# Reading Side-Chain Changes at a Protein Interface: a Nanobody Against a BON Domain

The target was a BON domain-containing protein from *Bdellovibrio*, and the binder was a nanobody, a single antibody domain that makes contact mostly through three loops, CDR1, CDR2 and CDR3. Both chains are numbered sequentially from their first residue.

Target sequence: MIKRLIIIFSLTLSSVGFAKTAEDQGRNARDTELTRSIREQIVADQNLSMRAKNITIISKNGLVTLKGAVATNQEQSRVEEIAKKSSGTKSVVNQTEVSTNY

Starting binder, the first parent sequence: QVQLVESGGGLVQAGASLRLSCAASGSTRSVDDIRLGWYRQAPGKQRELVAAIFVFPDITNYADSVKGRFTISRDRAKNMVYLQMNSLKPEDTAVYYCNFKAGYYSYNENSWGQGTQVTVSS

Modelled complex:
Amino acid sequence: MIKRLIIIFSLTLSSVGFAKTAEDQGRNARDTELTRSIREQIVADQNLSMRAKNITIISKNGLVTLKGAVATNQEQSRVEEIAKKSSGTKSVVNQTEVSTNY
Amino acid sequence: QVQLVESGGGLVQAGASLRLSCAASGSTRSVDDIRLGWYRQAPGKQRELVAAIFVFPDITNYADSVKGRFTISRDRAKNMVYLQMNSLKPEDTAVYYCNFKAGYYSYNENSWGQGTQVTVSS
């Protein structure tokens, strides 16, 4: 099927572009301030584990990506909530993983 | 890339103190959202973060199990990270690892040392 080969070709180009953009932190003041604000709130939260406090936070043009390990589903939701409520956030991609700590 | 080498581990009695050192060398392309940490791993357990420096906003934080007993610090001029461990307990027995994370995942900066053994006898 020649049409399926064309689709594979198109997906290869799209996947590389989106993945790169989603992972790059913006270096302008708005993006760096957003990352700093989210980090401060997460580190200050008394109900978050040290694992959750050490996640990676990437901000670019209002897109916030969270990566790394958290201890529970509640922590996973909590870090996402903090990011969503931060001034300047337009959307959150939550790529954190729950670790069962056993 | 950053290379880390831990030292200062050993066998001590409960109640004693140890100071772990972590020498950093090499280079990094990222200067934002730097996180310095000491992790430990006891036999049969998962590795856990026990002390961290978040370089901006320049905050330290500790796991509850070590709060008040352990202190993380750094010497920027010497590229050293330290863990002062006071009032050691048998439960602190573990391999301790220094960790450097720097923020932006076009270049994954997540560096670990080889670890240093701390054994606390009762």
């Amino acid at each position: 099927m020649i049409k399926r080969l064309i689709i594979i070709f198109s997906l290869t180009l799209s996947s590389v572009g989106f993945a790169k953009t989603a992972e790059d932190q913006g270096r302008n003041a708005r993006d760096t301030e957003l990352t700093r604000s989210i980090r401060e709130q997460i580190v200050a939260d008394q109900n978050l584990s040290m694992r959750a406090k050490n996640i990676t936070i990437i901000s670019k043009n209002g897109l916030v990506t969270l990566k790394g390990a958290v201890a529970t589903n509640q922590e996973q939701s909590r870090v996402e909530e903090i990011a969503k409520k931060s001034s300047g956030t337009k959307s959150v991609v939550n790529q954190t993983e729950v670790s069962t700590n056993y | 890339q950053v290379q880390l080498v831990e030292s200062g581990g050993g066998l001590v009695q409960a109640g004693a103190s140890l100071r772990l050192s972590c020498a950093a060398s090499g280079s990094t392309r990222s200067v934002d959202d730097i996180r310095l940490g000491w992790y430990r791993q006891a036999p049969g357990k998962q590795r856990e973060l026990v002390a961290a420096i978040f370089v901006f906003p320049d905050i330290t934080n500790y796991a509850d199990s070590v709060k008040g007993r352990f202190t993380i610090s750094r010497d920027r001029a010497k590229n050293m990270v330290y863990l002062q461990m006071n009032s050691l307990k048998p439960e602190d027995t573990a391999v301790y690892y220094c960790n450097f994370k720097a923020g932006y995942y076009s270049y994954n900066e997540n560096s670990w040392g080889q670890g240093t053994q701390v054994t606390v006898s009762s």

The site combined a helical face, a strand edge and nearby loops. The helices offered the target's R36, R39, E40, V43, M50, K53 and N54: much positive charge, with a few nonpolar patches. The strands offered I58 and K67, and a loop offered Q25.

In the starting model, the binder's D33 (CDR1) formed a salt bridge with the target's R39, and R35 (CDR1) hydrogen-bonded to the backbone of N54 and I55. F54, F56, P57 and I59 (CDR2) lay along the helices, while Y104 and Y105 (CDR3) reached Q25, I58 and K67.

Every structure here, and every gain, loss or tie, was computed, not measured; whether any of these designs really binds is unknown. Each variant was compared with the parent sequence of the moment, which was replaced only when a variant was predicted to do better.

## 1. R35→I with G103→D

This variant, with one substitution in CDR1 and one in CDR3, was predicted to bind more weakly. In the parent sequence, the side chain of R35 hydrogen-bonded to the backbone of the target's N54 and I55, despite sitting close to the like-charged R39. G103 only grazed T56 and I58. Neither new residue could be placed with confidence. Isoleucine cannot hydrogen-bond through its side chain, which may have contributed, but the pair leaves the two effects unseparated. The parent sequence was kept.

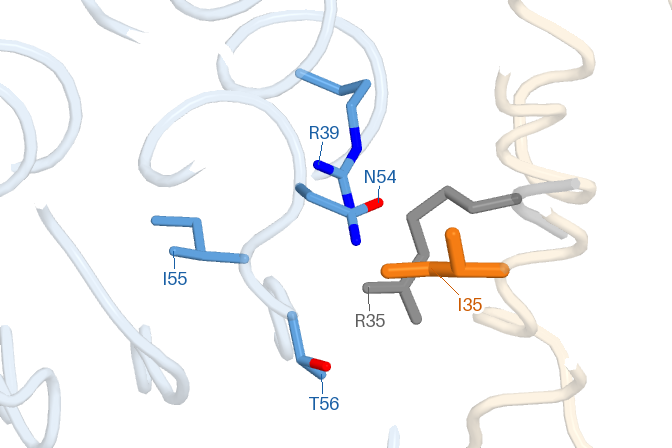
Close-up of R35→I with the target's R39, N54, I55 and T56; the old side chain is gray, the new one orange and the target's residues blue. The close-ups each come from a single predicted structure, whose polar contacts are dashed; the discussion ignores those that don't recur across predictions.

## 2. Y107→S

This single substitution, late in CDR3, was predicted to improve binding. Y107 had made no lasting contact with the target; S107 formed a hydrogen bond from its backbone to K67. The binder also shifted. D33 gained a hydrogen bond to the backbone of I57, R35 came to rest on T56 and F56 on T32, while N61 lost its contacts with V43 and M50. Perhaps the smaller side chain let the loop settle closer. S107 was carried forward in the new parent sequence.

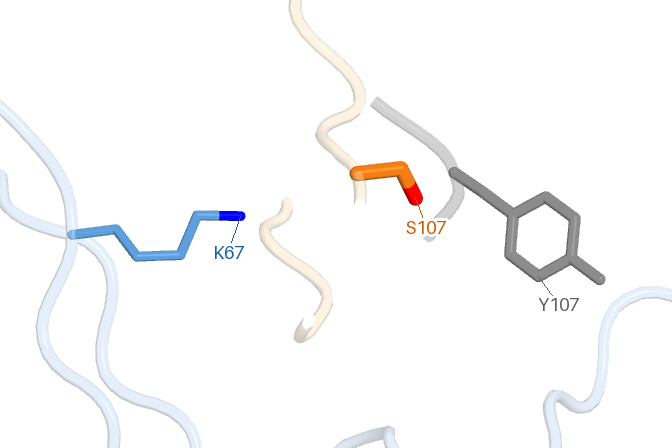
Close-up of Y107→S with the target's K67, the old binder laid onto the new pose.

## 3. T28→A with L36→E

These two CDR1 substitutions together were predicted to impair binding. Neither position touched the target steadily before or after. The changes appeared elsewhere as the binder shifted: D33 lost its hydrogen bond to the backbone of I57, and R35 exchanged its bond to the backbone of N54 for one to that residue's side chain. I59 and N61 even gained contacts, with R39 and M50. The contacts do not explain the loss, and the pair does not show which substitution mattered. The parent sequence stayed.

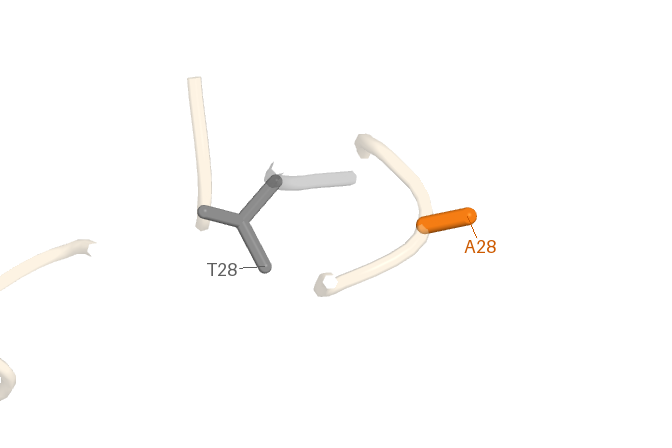
Close-up of T28→A, the old binder laid onto the new pose, with no target residue close enough to be drawn.

## 4. K101→I with Y105→R

With both substitutions in CDR3, this variant was predicted to bind much more weakly. K101 had only brushed N54, and I101 only brushed T56. Y105 had more to lose: it had rested against E23 and T65, with backbone hydrogen bonds to D24 and K67. R105 kept only glancing contacts, among them A22, E23, I58 and K67. Placing a positive charge near the target's K67 may have been unfavorable, though K101→I cannot be excluded as a cause. Neither substitution was kept.

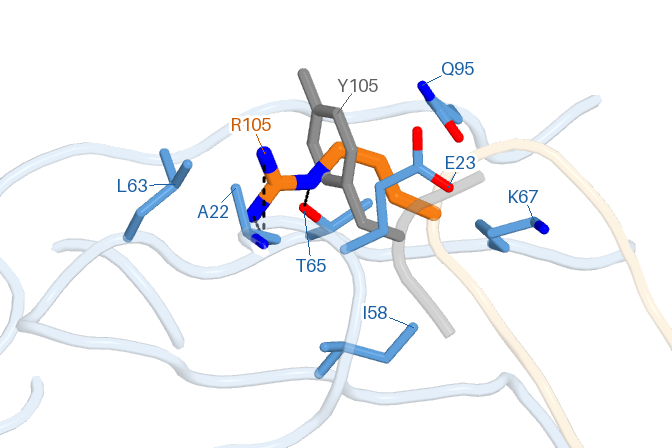
Close-up of Y105→R with the target's A22, E23, I58, L63, T65, K67 and Q95.

## 5. Y104→F with Y105→F

Removing both tyrosine hydroxyls from this stretch of CDR3 was predicted to impair binding. F104 kept the backbone hydrogen bond to K67 but lost its contact with D24. F105 kept its backbone bonds to D24 and K67, and lay against D24 and T65 instead of E23 and T65. Farther away, the framework residue Y39 lost its hydrogen bond to N54, and R35 came away from T56. Those distant losses may have counted more than the modest local ones. The parent sequence was unchanged.

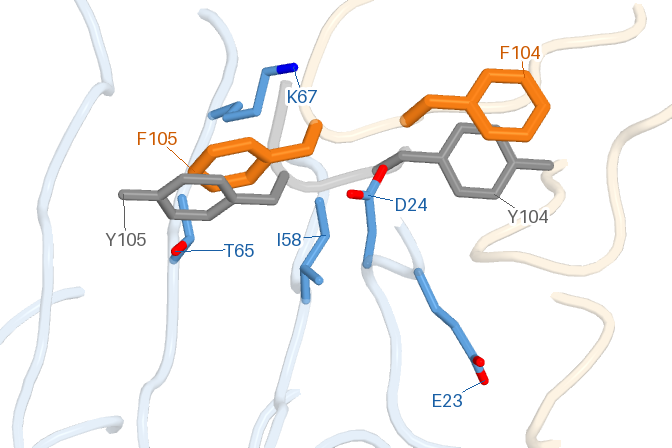
Close-up of Y104→F and Y105→F with the target's E23, D24, I58, T65 and K67.

## 6. T28→S

This substitution in CDR1, which removes just one methyl group, was predicted to weaken binding greatly. Neither T28 nor S28 touched the target steadily. In the shifted pose, R35 lost its hydrogen bonds to the backbone of N54 and to T56, gaining one to the side chain of N54, and N61 came to rest on M50. Such a mixed exchange does not account for so large a predicted loss, and the cause remains open. T28 stayed.

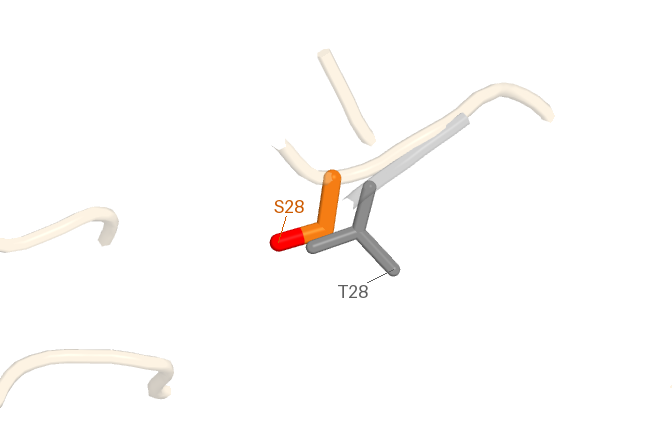
Close-up of T28→S, the old binder laid onto the new pose, with no target residue close enough to be drawn.

## 7. Y105→L

Here Y105 was replaced alone, and predicted binding was essentially unchanged. L105 gave up both backbone hydrogen bonds, to D24 and K67, along with the contacts with E23 and T65. In return it rested against D24 and I58. Elsewhere, K101 gained a hydrogen bond to the backbone of N54, while R35 lost its own bond there. Nonpolar contact between leucine and I58 may have offset what was lost. With no predicted gain, Y105 stayed.

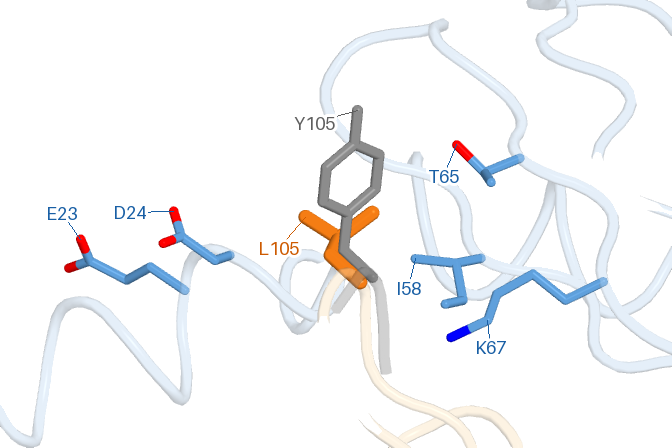
Close-up of Y105→L with the target's E23, D24, I58, T65 and K67.

## 8. Y105→I

Isoleucine at the same CDR3 position was also predicted to be neutral. Unlike leucine, I105 kept the backbone hydrogen bonds to D24 and K67, and it too lay against D24 and I58. R35 again changed its hold on N54, from a backbone hydrogen bond to a side-chain one. Contact with the nonpolar I58 may again have made up for the lost tyrosine ring. The parent sequence kept Y105.

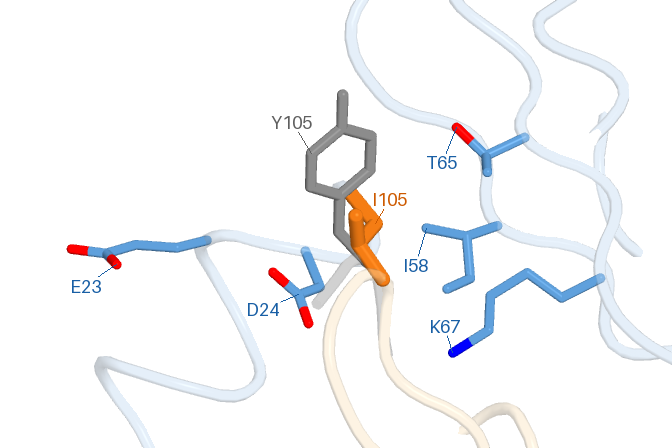
Close-up of Y105→I with the target's E23, D24, I58, T65 and K67.

## 9. F54→W with Y105→F

Joining a CDR2 substitution to one in CDR3, this variant was predicted to bind more weakly. W54 held on to R39 and V43, exchanging K53 for N54. F105 fared worse, keeping only a slight touch on T56. D32 gained a salt bridge with R36, but D33 lost its hydrogen bond to the backbone of I57. The loosened CDR3 contact is a plausible cause, though the pair cannot prove it. Neither substitution was kept.

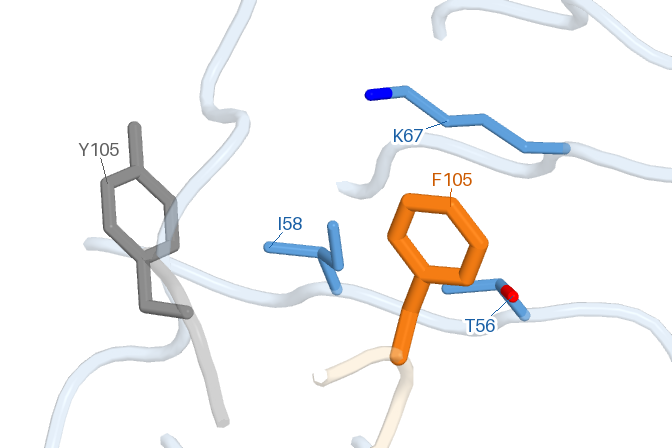
Close-up of Y105→F with the target's T56, I58 and K67, the old binder laid onto the new pose.

## 10. D33→E with P57→E

This variant, changed in CDR1 and CDR2, was predicted to bind more tightly. E33 preserved the salt bridge with R39 and the hydrogen bond to the backbone of I57, moving its other contact from T35 to T56. P57 had rested against R36, R39 and E40; E57 lay against T35 and R36. R35 gained a hydrogen bond to the side chain of N54, and F56 reached R27. An added negative charge beside the target's arginines probably helped, but the two substitutions were not tested apart. Both joined the parent sequence.

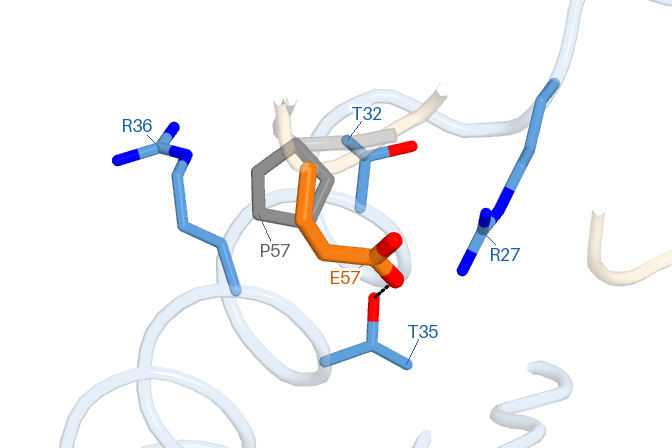
Close-up of P57→E with the target's R27, T32, T35 and R36, the old binder laid onto the new pose.

## 11. R35→I

Tested alone in the new parent sequence, this CDR1 substitution was predicted to impair binding. R35 had hydrogen-bonded to both the backbone and the side chain of N54 while lying against it; I35 kept only the last of these contacts. K101 gained a bond to the backbone of N54, but Y104 lost its backbone bond to K67. The likely reason is that isoleucine cannot replace arginine's hydrogen bonds. R35 was retained.

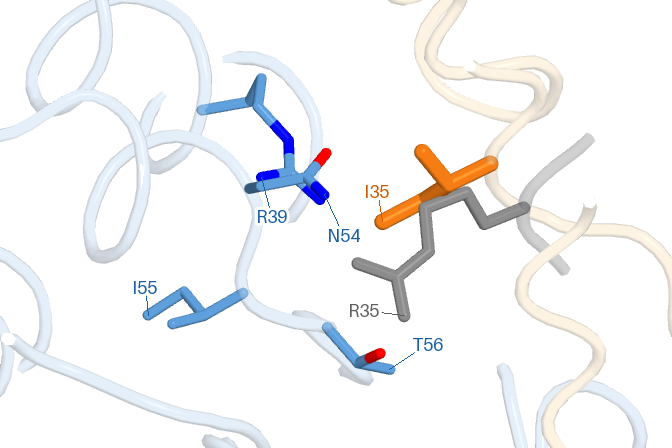
Close-up of R35→I with the target's R39, N54, I55 and T56.

## 12. F54→N with S106→W

One substitution in CDR2 and one in CDR3 gave a variant predicted to bind far more weakly. F54 had rested on R39, and S106 had only grazed K67. Neither N54 nor W106 could be placed with confidence. Asparagine offers less surface than phenylalanine to lie against the arginine, and tryptophan is far bulkier than serine; either could have contributed. The parent sequence stayed as it was.

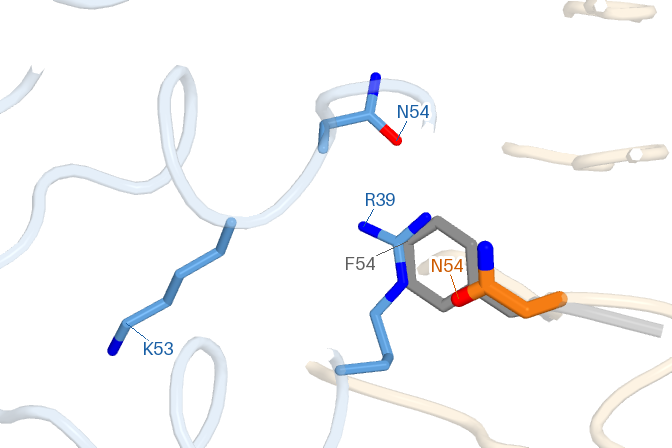
Close-up of F54→N with the target's R39, K53 and N54.

## 13. S27→V

At the start of CDR1, this substitution was predicted to leave binding about the same. S27 had made only a slight contact with the target's F18, and V27 made no steady one. With so little contact at stake, a neutral result is unsurprising. S27 remained.

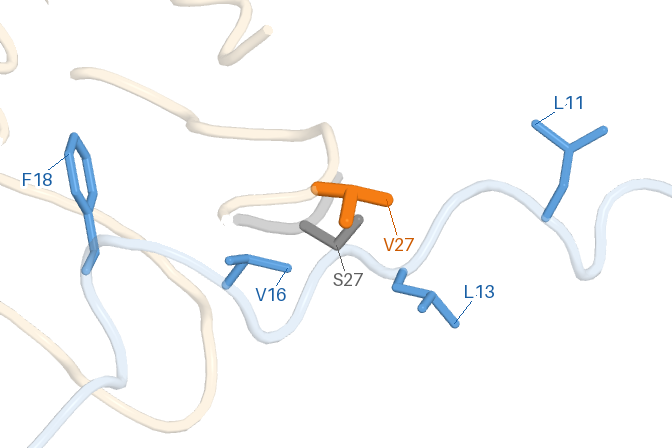
Close-up of S27→V with the target's L11, L13, V16 and F18.

## 14. F56→L with E57→L

Two neighboring leucines in CDR2 were predicted to impair binding. F56 had lain against E23 and R27, whereas L56 only skimmed T32 and R36. L57 touched R36 and R39 and formed a backbone hydrogen bond to R36, but it lacked glutamate's negative charge. R35 and Y39 both lost their hydrogen bonds to N54. Losing that charge among arginines may have hurt, though the result belongs to the pair. Both original residues stayed.

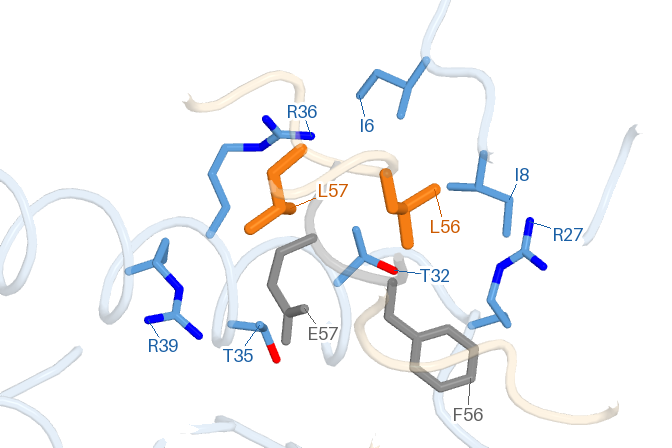
Close-up of F56→L and E57→L with the target's I6, I8, R27, T32, T35, R36 and R39.

## 15. F54→Y with F56→L

This CDR2 pair was predicted to improve binding by a large margin. F54 had rested on R39 alone. Y54 kept that contact, added N54, and formed hydrogen bonds to the side chain of N54 and the backbone of K53. L56 left E23 and R27 for Q25, T32 and T35. Tyrosine's hydroxyl, which phenylalanine lacks, probably contributed through the new hydrogen bonds; the share owed to L56 is unknown. Both substitutions were carried forward.

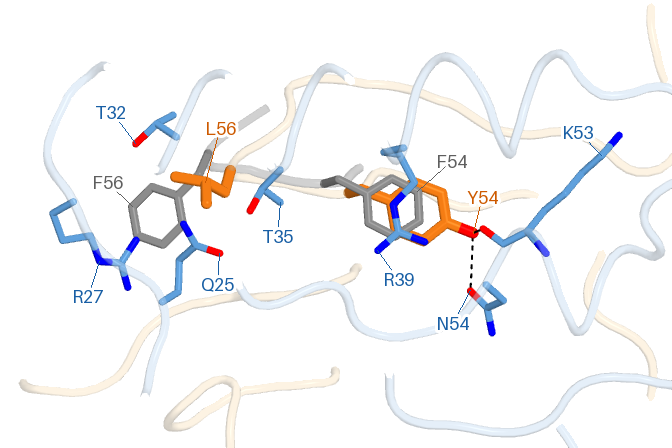
Close-up of F54→Y and F56→L with the target's Q25, R27, T32, T35, R39, K53 and N54.

## 16. I59→V with N61→Y

Toward the end of CDR2, this pair was predicted to weaken binding severely. V59 kept the contacts with R39 and E40 and added R36. N61 had rested against V43, M50 and K53, but Y61 kept only V43. Nearby, Y54 lost its hydrogen bond to the side chain of N54, and D32 lost its salt bridge with R27. The larger tyrosine may have fitted poorly here, although V59 was changed at the same time. The parent sequence was kept.

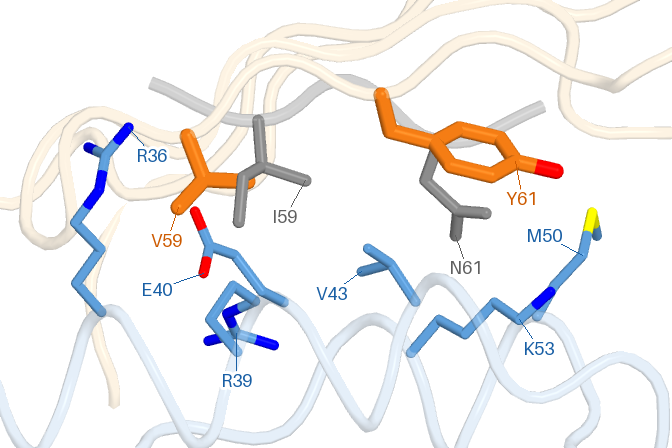
Close-up of I59→V and N61→Y with the target's R36, R39, E40, V43, M50 and K53.

## The best design

The best prediction belonged to the variant with Y54 and L56, which also carried S107, E33 and E57. It was predicted to bind far more tightly than the starting binder.

Final sequence: QVQLVESGGGLVQAGASLRLSCAASGSTRSVDEIRLGWYRQAPGKQRELVAAIYVLEDITNYADSVKGRFTISRDRAKNMVYLQMNSLKPEDTAVYYCNFKAGYYSSNENSWGQGTQVTVSS

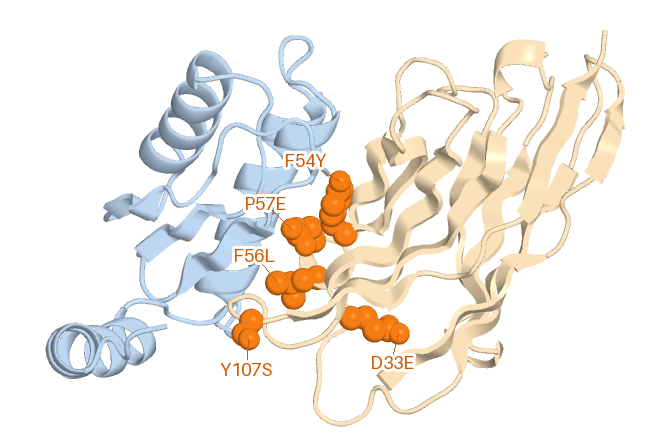
The whole final complex, with the target pale blue, the binder pale orange and the side chains that differ from the start shown as orange spheres.

## What this target wants from a binder

The predictions favored a hydrogen-bonding cluster around the target's N54. R35 was the best-supported part of it, since isoleucine lowered predicted binding both alone and in a pair. Y39 and Y54 completed the cluster. At position 54, an aromatic ring with a hydroxyl looked best, while tryptophan and asparagine appeared only in losing pairs.

Negative charge suited the target's arginines. In the final model E57 formed a salt bridge with R39, and D32 formed one with R27. E33 arrived together with E57, so its own value is uncertain. L56 appeared in one losing pair and one winning pair, which suggests that its effect depended on its neighbors.

Beside V43, M50 and K53, the predictions favored keeping the compact N61 with I59. In CDR3, position 105 tolerated tyrosine, leucine or isoleucine near I58; arginine and phenylalanine appeared only in losing pairs. Serine was favored over tyrosine at 107, and tryptophan at 106 is best avoided, with the caution that it was tested only in a pair.

Finally, T28 is best left alone: even serine was predicted to be costly there, for reasons the contacts do not reveal.